# Nanobody variants against a polymerase nucleotidyl transferase domain-containing protein

The target was a polymerase nucleotidyl transferase domain-containing protein from Oscillatoriophycideae.

Target sequence: MIIKLTEFKNKGYQALVKYSKILNSIGWNIMEVVVVNSKEDIFEQLRKHQKTIEGYGVRRCGLFGSFRRGEATENSDIDLLVEFKPELKTFMNFMDLCFFFDDLFGRKVDVLTPESLSPIFGHKILAEVEYVSFWGKF

Starting nanobody, numbered sequentially along the chain: EVQLVESGGGLVQPGRSLTLSCAASGFTLNGYNAGWYRQAPGKQRELVAAILDDETQYADSVKGRFTISRDNAKNSIYLQMNSLRPEDTALYYCAAVRHRGGKQTKYWGQGTQVTVSS

Folding the sequences together gives this model.
């Protein structure tokens, strides 16, 4: 039996958290969806999964948008700015990372790279973004 | 309605070949980073092949055996799977992602089952 995250979208993400835990308890081995309400919750999850994220080739990851500004609601998207190591910036790694974040948070995650930033709005994103600290690495 | 619909799965013997299709409707697939995932019960999801424009990339587990292609006239991508092994048994589904106007659009399909067994 294959269950996709989209089958739960109308039930709210607390239901997604519950179902992911149930599915794992019966051997499905899926990533558990976590509840996030704040910037700090997002940073905690990004640090917890740091090795996986770096495995996709990520050099650093930052938060912008409503979660960065403390304006997020239950329906807010998560907005991440991701820098890849140049030799690992592949479209497979980018695709995997995008869907990894959607699975992790159980809601829409917009993943941008510096190269994808709008010429018009990109400077505002760069001025706002807060990067996740990876334990003394700056 | 926006959809990705997979077809072509089935039961095949080891060493045989199978072609999967993924047709997009409600949007133009050209310009998307598109690819094939697979997942077996109790295993992690694996992106096995992806295509962007004319470039293709493959997971090490399928290199030399699987070929992804795109047909813009049919608004579809394909996965040619040769030399199939029992460990290739999984639900195969297509996915697509595109960055457009500062927003990211992502779609995925429902999947088609591939079973490789003697």
């Amino acid at each position: 039996m294959i269950i996709k995250l989209t089958e739960f979208k109308n039930k709210g993400y607390q239901a997604l958290v519950k179902y992911s835990k149930i599915l794992n308890s019966i051997g499905w081995n899926i990533m558990e969806v976590v509840v996030v309400n704040s910037k700090e919750d997002i940073f905690e999850q990004l640090r917890k999964h740091q090795k996986t994220i770096e495995g996709y080739g990520v050099r650093r990851c930052g938060l912008f948008g409503s979660f960065r500004r403390g304006e997020a609601t239950e329906n807010s998207d998560i907005d991440l700015l991701v820098e890849f190591k140049p030799e690992l910036k592949t479209f497979m790694n980018f695709m995997d990372l995008c869907f990894f974040f959607d699975d992790l948070f159980g809601r829409k995650v917009d993943v941008l790279t510096p190269e994808s930033l709008s010429p018009i709005f990109g400077h505002k994103i760069l001025a706002e973004v807060e990067y996740v600290s990876f334990w003394g690495k700056f | 309605e926006v959809q990705l619909v997979e077809s072509g799965g089935g039961l095949v013997q080891p060493g045989r070949s199978l072609t999967l299709s993924c047709a997009a409707s409600g949007f133009t697939l050209n310009g998307y980073n598109a690819g094939w995932y697979r997942q077996a019960p109790g295993k992690q999801r694996e992106l096995v092949a992806a295509i962007l424009d004319d470039e293709t990339q493959y997971a090490d587990s399928v290199k030399g055996r699987f070929t992804i292609s795109r047909d813009n006239a049919k608004n579809s991508i394909y996965l040619q799977m040769n030399s199939l092994r029992p460990e290739d048994t999984a639900l195969y589904y297509c996915a697509a992602v595109r960055h457009r106007g500062g927003k990211q659009t992502k779609y995925w399909g429902q999947g088609t089952q591939v079973t490789v067994s003697s």

Every structure and binding outcome described here came from prediction, and nothing was measured.

## A95V

The mutation A95V, in CDR3, sent computed binding sharply down. The alanine had rested against target F99, whereas the valine candidate had no reliably predicted binding position. Valine adds two methyl groups close to the backbone, and there was probably too little room for them beside the aromatic ring. The starting design remained the parent sequence.

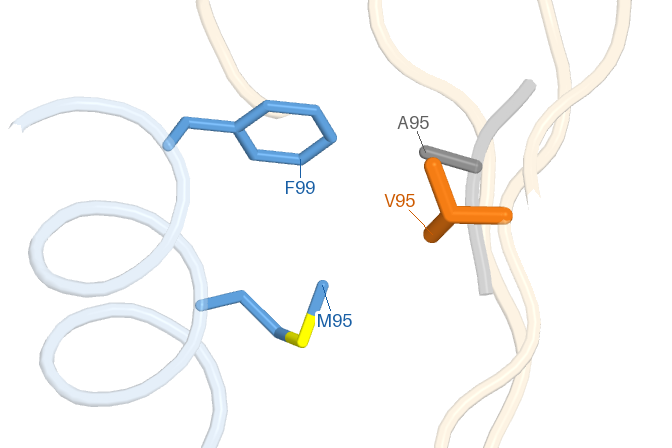
A95V beside target M95 and F99, with the old side chain in gray, the new one in orange and target residues in blue. These views use one predicted model apiece and draw its polar contacts as dashes; some don't hold up in repeat predictions, and the text doesn't count them.

## Q104K

With Q104K in CDR3, computed binding went far down, and glutamine was kept. Q104 had lain against target V111 and hydrogen-bonded to its backbone. The candidate gave no dependable complex from which to read new contacts, but a longer, positively charged side chain may have been hard to accommodate against this target strand.

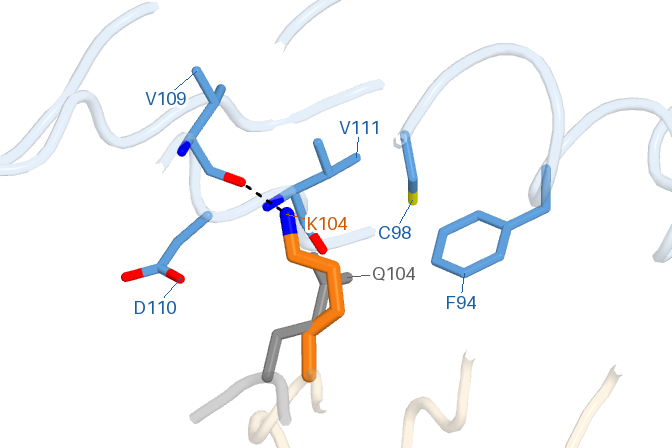
Q104K with target F94, C98, V109, D110 and V111.

## Y107V

Computed binding held about level with Y107V, also in CDR3. Tyrosine and valine both only grazed target F99, which suggested that the aromatic ring contributed little to recognition. The mutation was not carried forward.

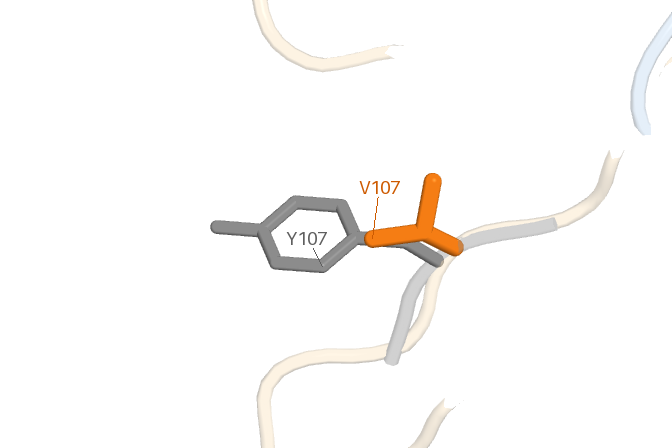
Y107V, with no target residue near enough to be drawn.

## G35F

The CDR1 mutation G35F brought computed binding steeply down. Glycine had made only marginal contact with target M95, yet with phenylalanine the nanobody could not be placed with any certainty. Glycine's value may have been the space it left, which a large ring would crowd. The parent sequence kept G35.

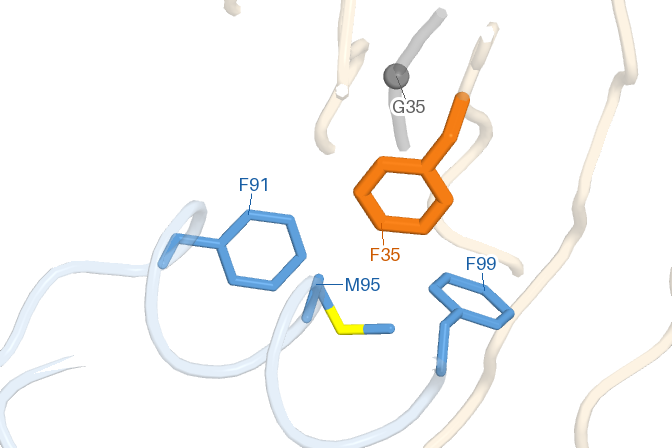
G35F with target F91, M95 and F99.

## Q57F

For the candidate carrying Q57F in CDR2, computed binding went down by a wide margin. Glutamine had packed against target F91 and M92 while hydrogen-bonding to the M92 backbone. Phenylalanine might seem suited to such nonpolar neighbours, but its side chain is bulkier and cannot form that kind of bond. Either difference could explain why no convincing complex was predicted. Q57 stayed.

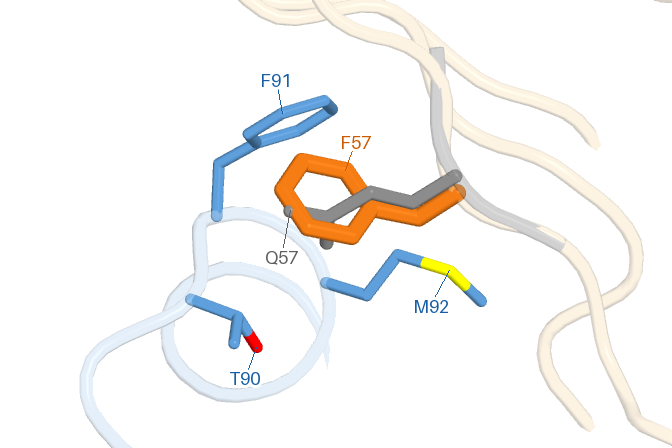
Q57F, overlaid on the pose of the parent sequence, with target T90, F91 and M92.

## L52I

L52I, in CDR2, drove computed binding far down and was discarded. Leucine had leaned on target F91, while the isoleucine candidate had no well-defined bound arrangement. The two residues are equal in size and similarly hydrophobic, so shape was the likely cause: branching nearer the backbone may have disturbed the fit against the ring or the local conformation of CDR2.

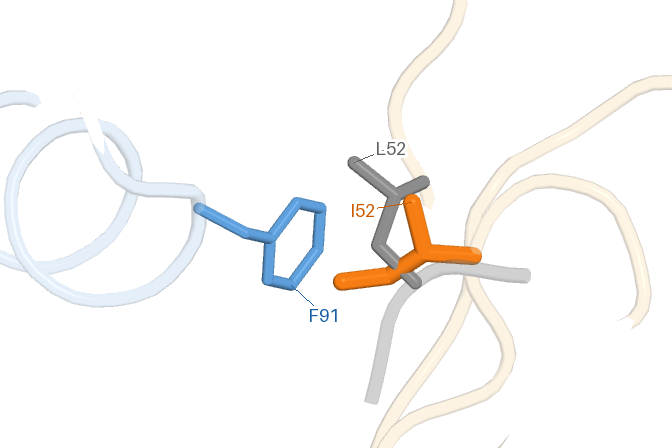
L52I beside target F91.

## Q104T

Computed binding went up with Q104T in CDR3, and this candidate became the parent sequence. Like glutamine, threonine hydrogen-bonded to the backbone of target V111. It exchanged packing on V111 for packing on target C98, and its own backbone formed a hydrogen bond to target D110. Binder V97 and K106 also came into contact with C98.

A short polar side chain plausibly let CDR3 settle closer to the target's strand and helix. That reading also fitted the poor result with the long, charged lysine.

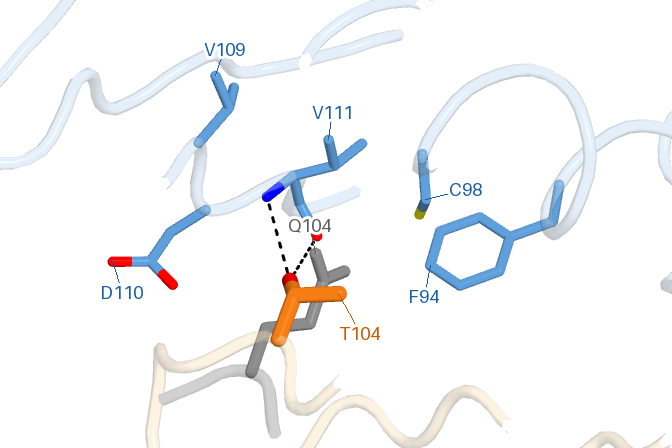
Q104T with target F94, C98, V109, D110 and V111.

## Y107D

Made on the new parent sequence, Y107D left computed binding essentially unchanged. Aspartate, like tyrosine, merely brushed target F99. Aromatic, branched and acidic residues had now behaved alike at this CDR3 position, as would be expected at the fringe of an interface. Tyrosine was retained.

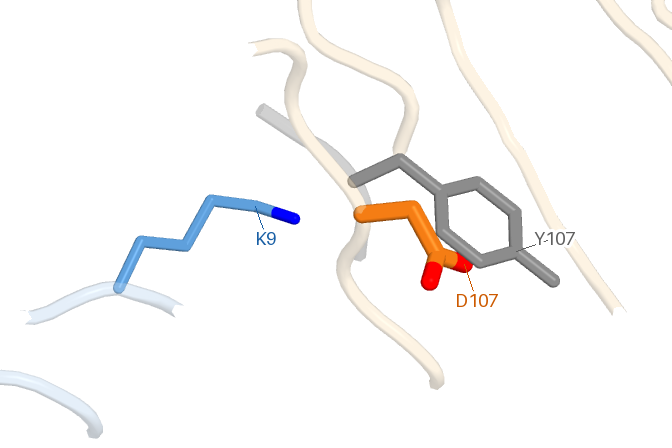
Y107D with target K9.

## K106Y

After the CDR3 mutation K106Y, computed binding went down heavily. Lysine had packed against target C98, F99 and D102, formed a salt bridge with D102 and hydrogen-bonded to the backbone of target V109. No trustworthy placement emerged for the candidate. A rigid, neutral ring probably could not replace a flexible chain that offered both nonpolar surface and a charged tip, and K106 was kept.

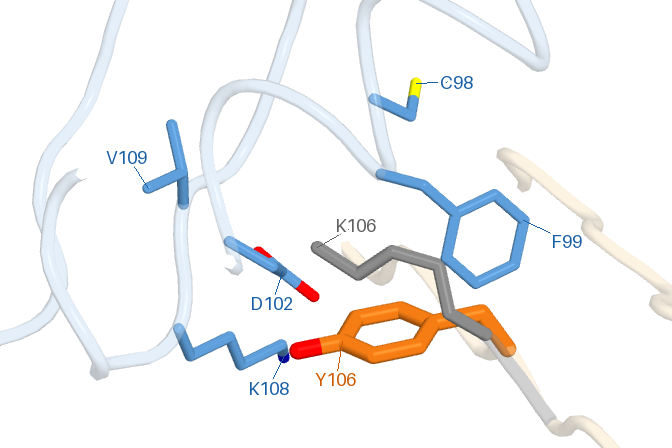
K106Y, overlaid on the pose of the parent sequence, with target C98, F99, D102, K108 and V109.

## I51V

I51V in CDR2 made no appreciable difference to computed binding and was not adopted. Both side chains scarcely reached target F91. Unlike its neighbour L52, this residue did not pack against the ring, which may be why trimming it was tolerated.

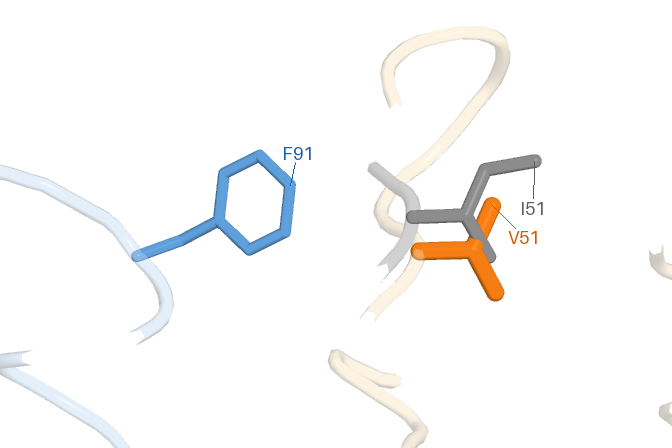
I51V with target F91.

## N33I

The candidate with N33I in CDR1 moved computed binding up. Asparagine had contacted target F91 and M95 and hydrogen-bonded to the F91 backbone. Isoleucine gave up the bond, preserved the packing and reached target F94 as well.

Burying an amide costs it its interactions with water, so in this patch of phenylalanine and methionine a hydrocarbon side chain was probably worth more than the hydrogen bond. N33I joined Q104T in the parent sequence.

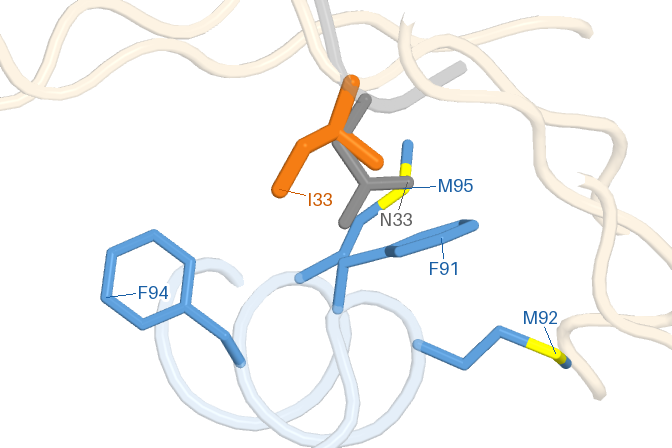
N33I with target F91, M92, F94 and M95.

## K103S

With K103S in CDR3, computed binding stayed about where it was. Lysine had formed a salt bridge with target D77 but also lay near the positive charge of target K108. Serine instead hydrogen-bonded to target K108 and D110, while binder T104 lost its packing against target C98. The gains and losses appeared to cancel, and the parent sequence kept lysine.

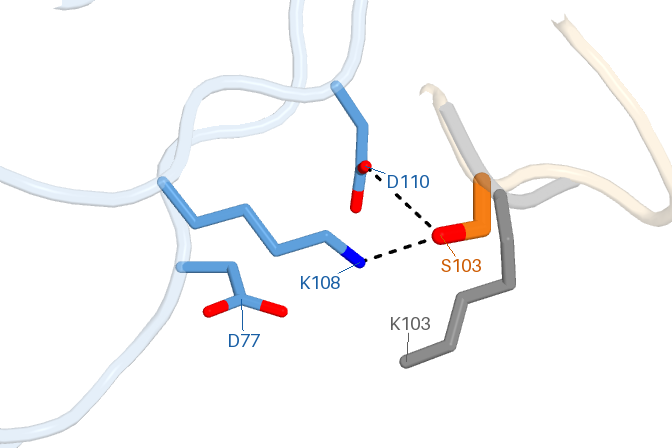
K103S with target D77, K108 and D110.

## V97I

Computed binding went down when V97I was introduced in CDR3. Isoleucine touched target M95 and C98 just as valine had, but contacts shifted elsewhere. Binder L91 gained contact with target I2, and binder H99 with target F94, while binder T104 and K106 both lost their packing against C98. The extra carbon may have nudged the loop away from that residue, although the contacts alone did not settle the cause. Valine was retained.

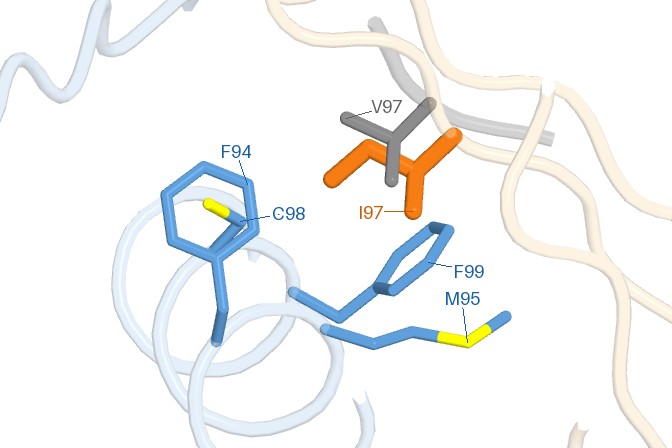
V97I with target F94, M95, C98 and F99.

## T56S

The CDR2 mutation T56S left computed binding roughly steady. Neither residue made more than glancing contact with target F91. Binder W108 lost its contact with target T6 at no evident cost, and the mutation was set aside.

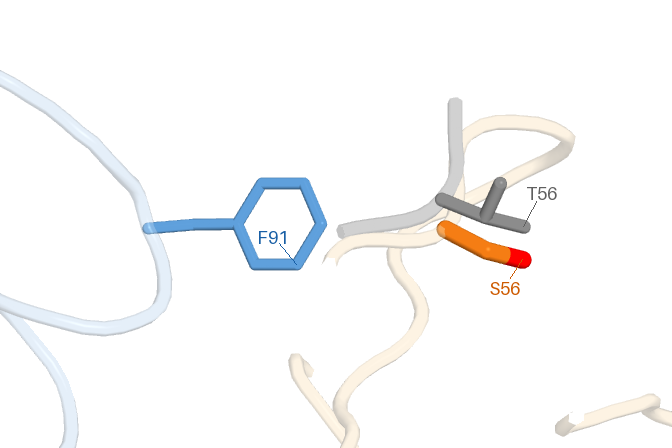
T56S with target F91.

## H99Q

H99Q, in CDR3, took computed binding up and was carried forward. In the parent sequence, histidine had rested against target L112. Glutamine maintained that contact, added packing against target F94 and hydrogen-bonded to target S116. Its flexible chain may have fitted between the nonpolar residues while presenting its amide to the serine.

Elsewhere, binder T104 gained packing against target D110, and the nanobody's framework residues Q39 and Y93 lost their respective contacts with target I2 and K4.

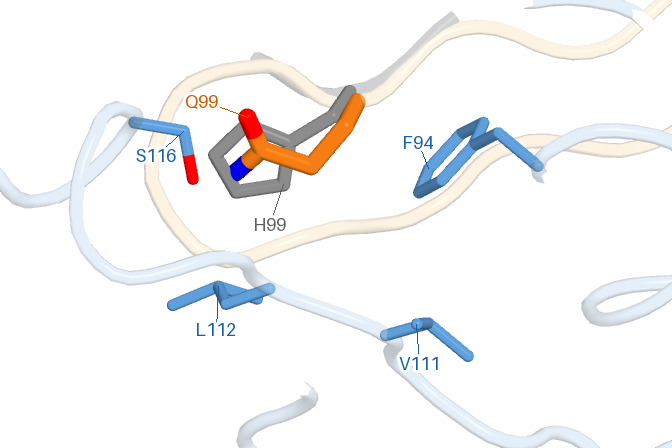
H99Q with target F94, V111, L112 and S116.

## N33I, H99Q and Q104T together

The best design in the series combined N33I, H99Q and Q104T. Its computed binding was far above that of the starting nanobody, and its interface was predicted with confidence.

Final sequence: EVQLVESGGGLVQPGRSLTLSCAASGFTLNGYIAGWYRQAPGKQRELVAAILDDETQYADSVKGRFTISRDNAKNSIYLQMNSLRPEDTALYYCAAVRQRGGKTTKYWGQGTQVTVSS

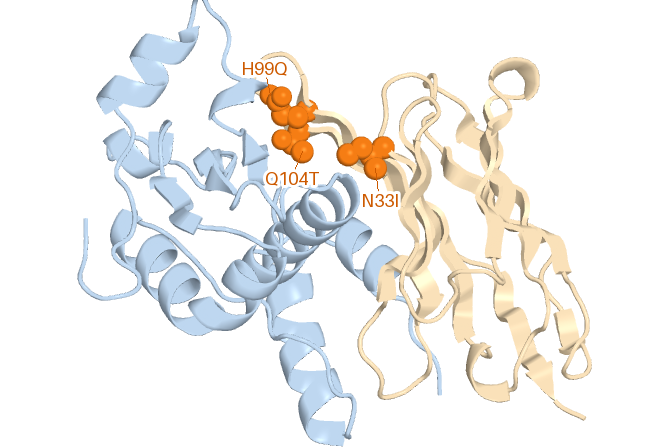
The whole final complex, with the target in pale blue, the nanobody in pale orange and the side chains changed by N33I, H99Q and Q104T as orange spheres.

## What the predictions favored

The predictions favored close nonpolar packing over the target's helical residues F91, F94, M95, C98 and F99. On the binder, this meant isoleucine at 33, leucine at 52, valine at 97 and small residues at G35 and A95. Binder framework residues extended the surface, although none was varied: L47 and W108 supplied packing, Y37 hydrogen-bonded to target D96, and R45 paired with target D103.

Around that patch, the favored binder residues combined packing with a polar interaction: Q57 with the backbone of target M92, Q99 with target S116, the short T104 with the target strand at D110 and V111, and the positively charged K106 with target D102. Binder positions 51, 56, 103 and 107 tolerated the substitutions tried without benefiting from them.

The predictions argued against added bulk at binder positions 35, 95 and 97, isoleucine at 52, lysine at 104, and aromatic replacements for Q57 or K106. Where the fit was close, even one extra carbon or a shifted branch was enough to bring computed binding down.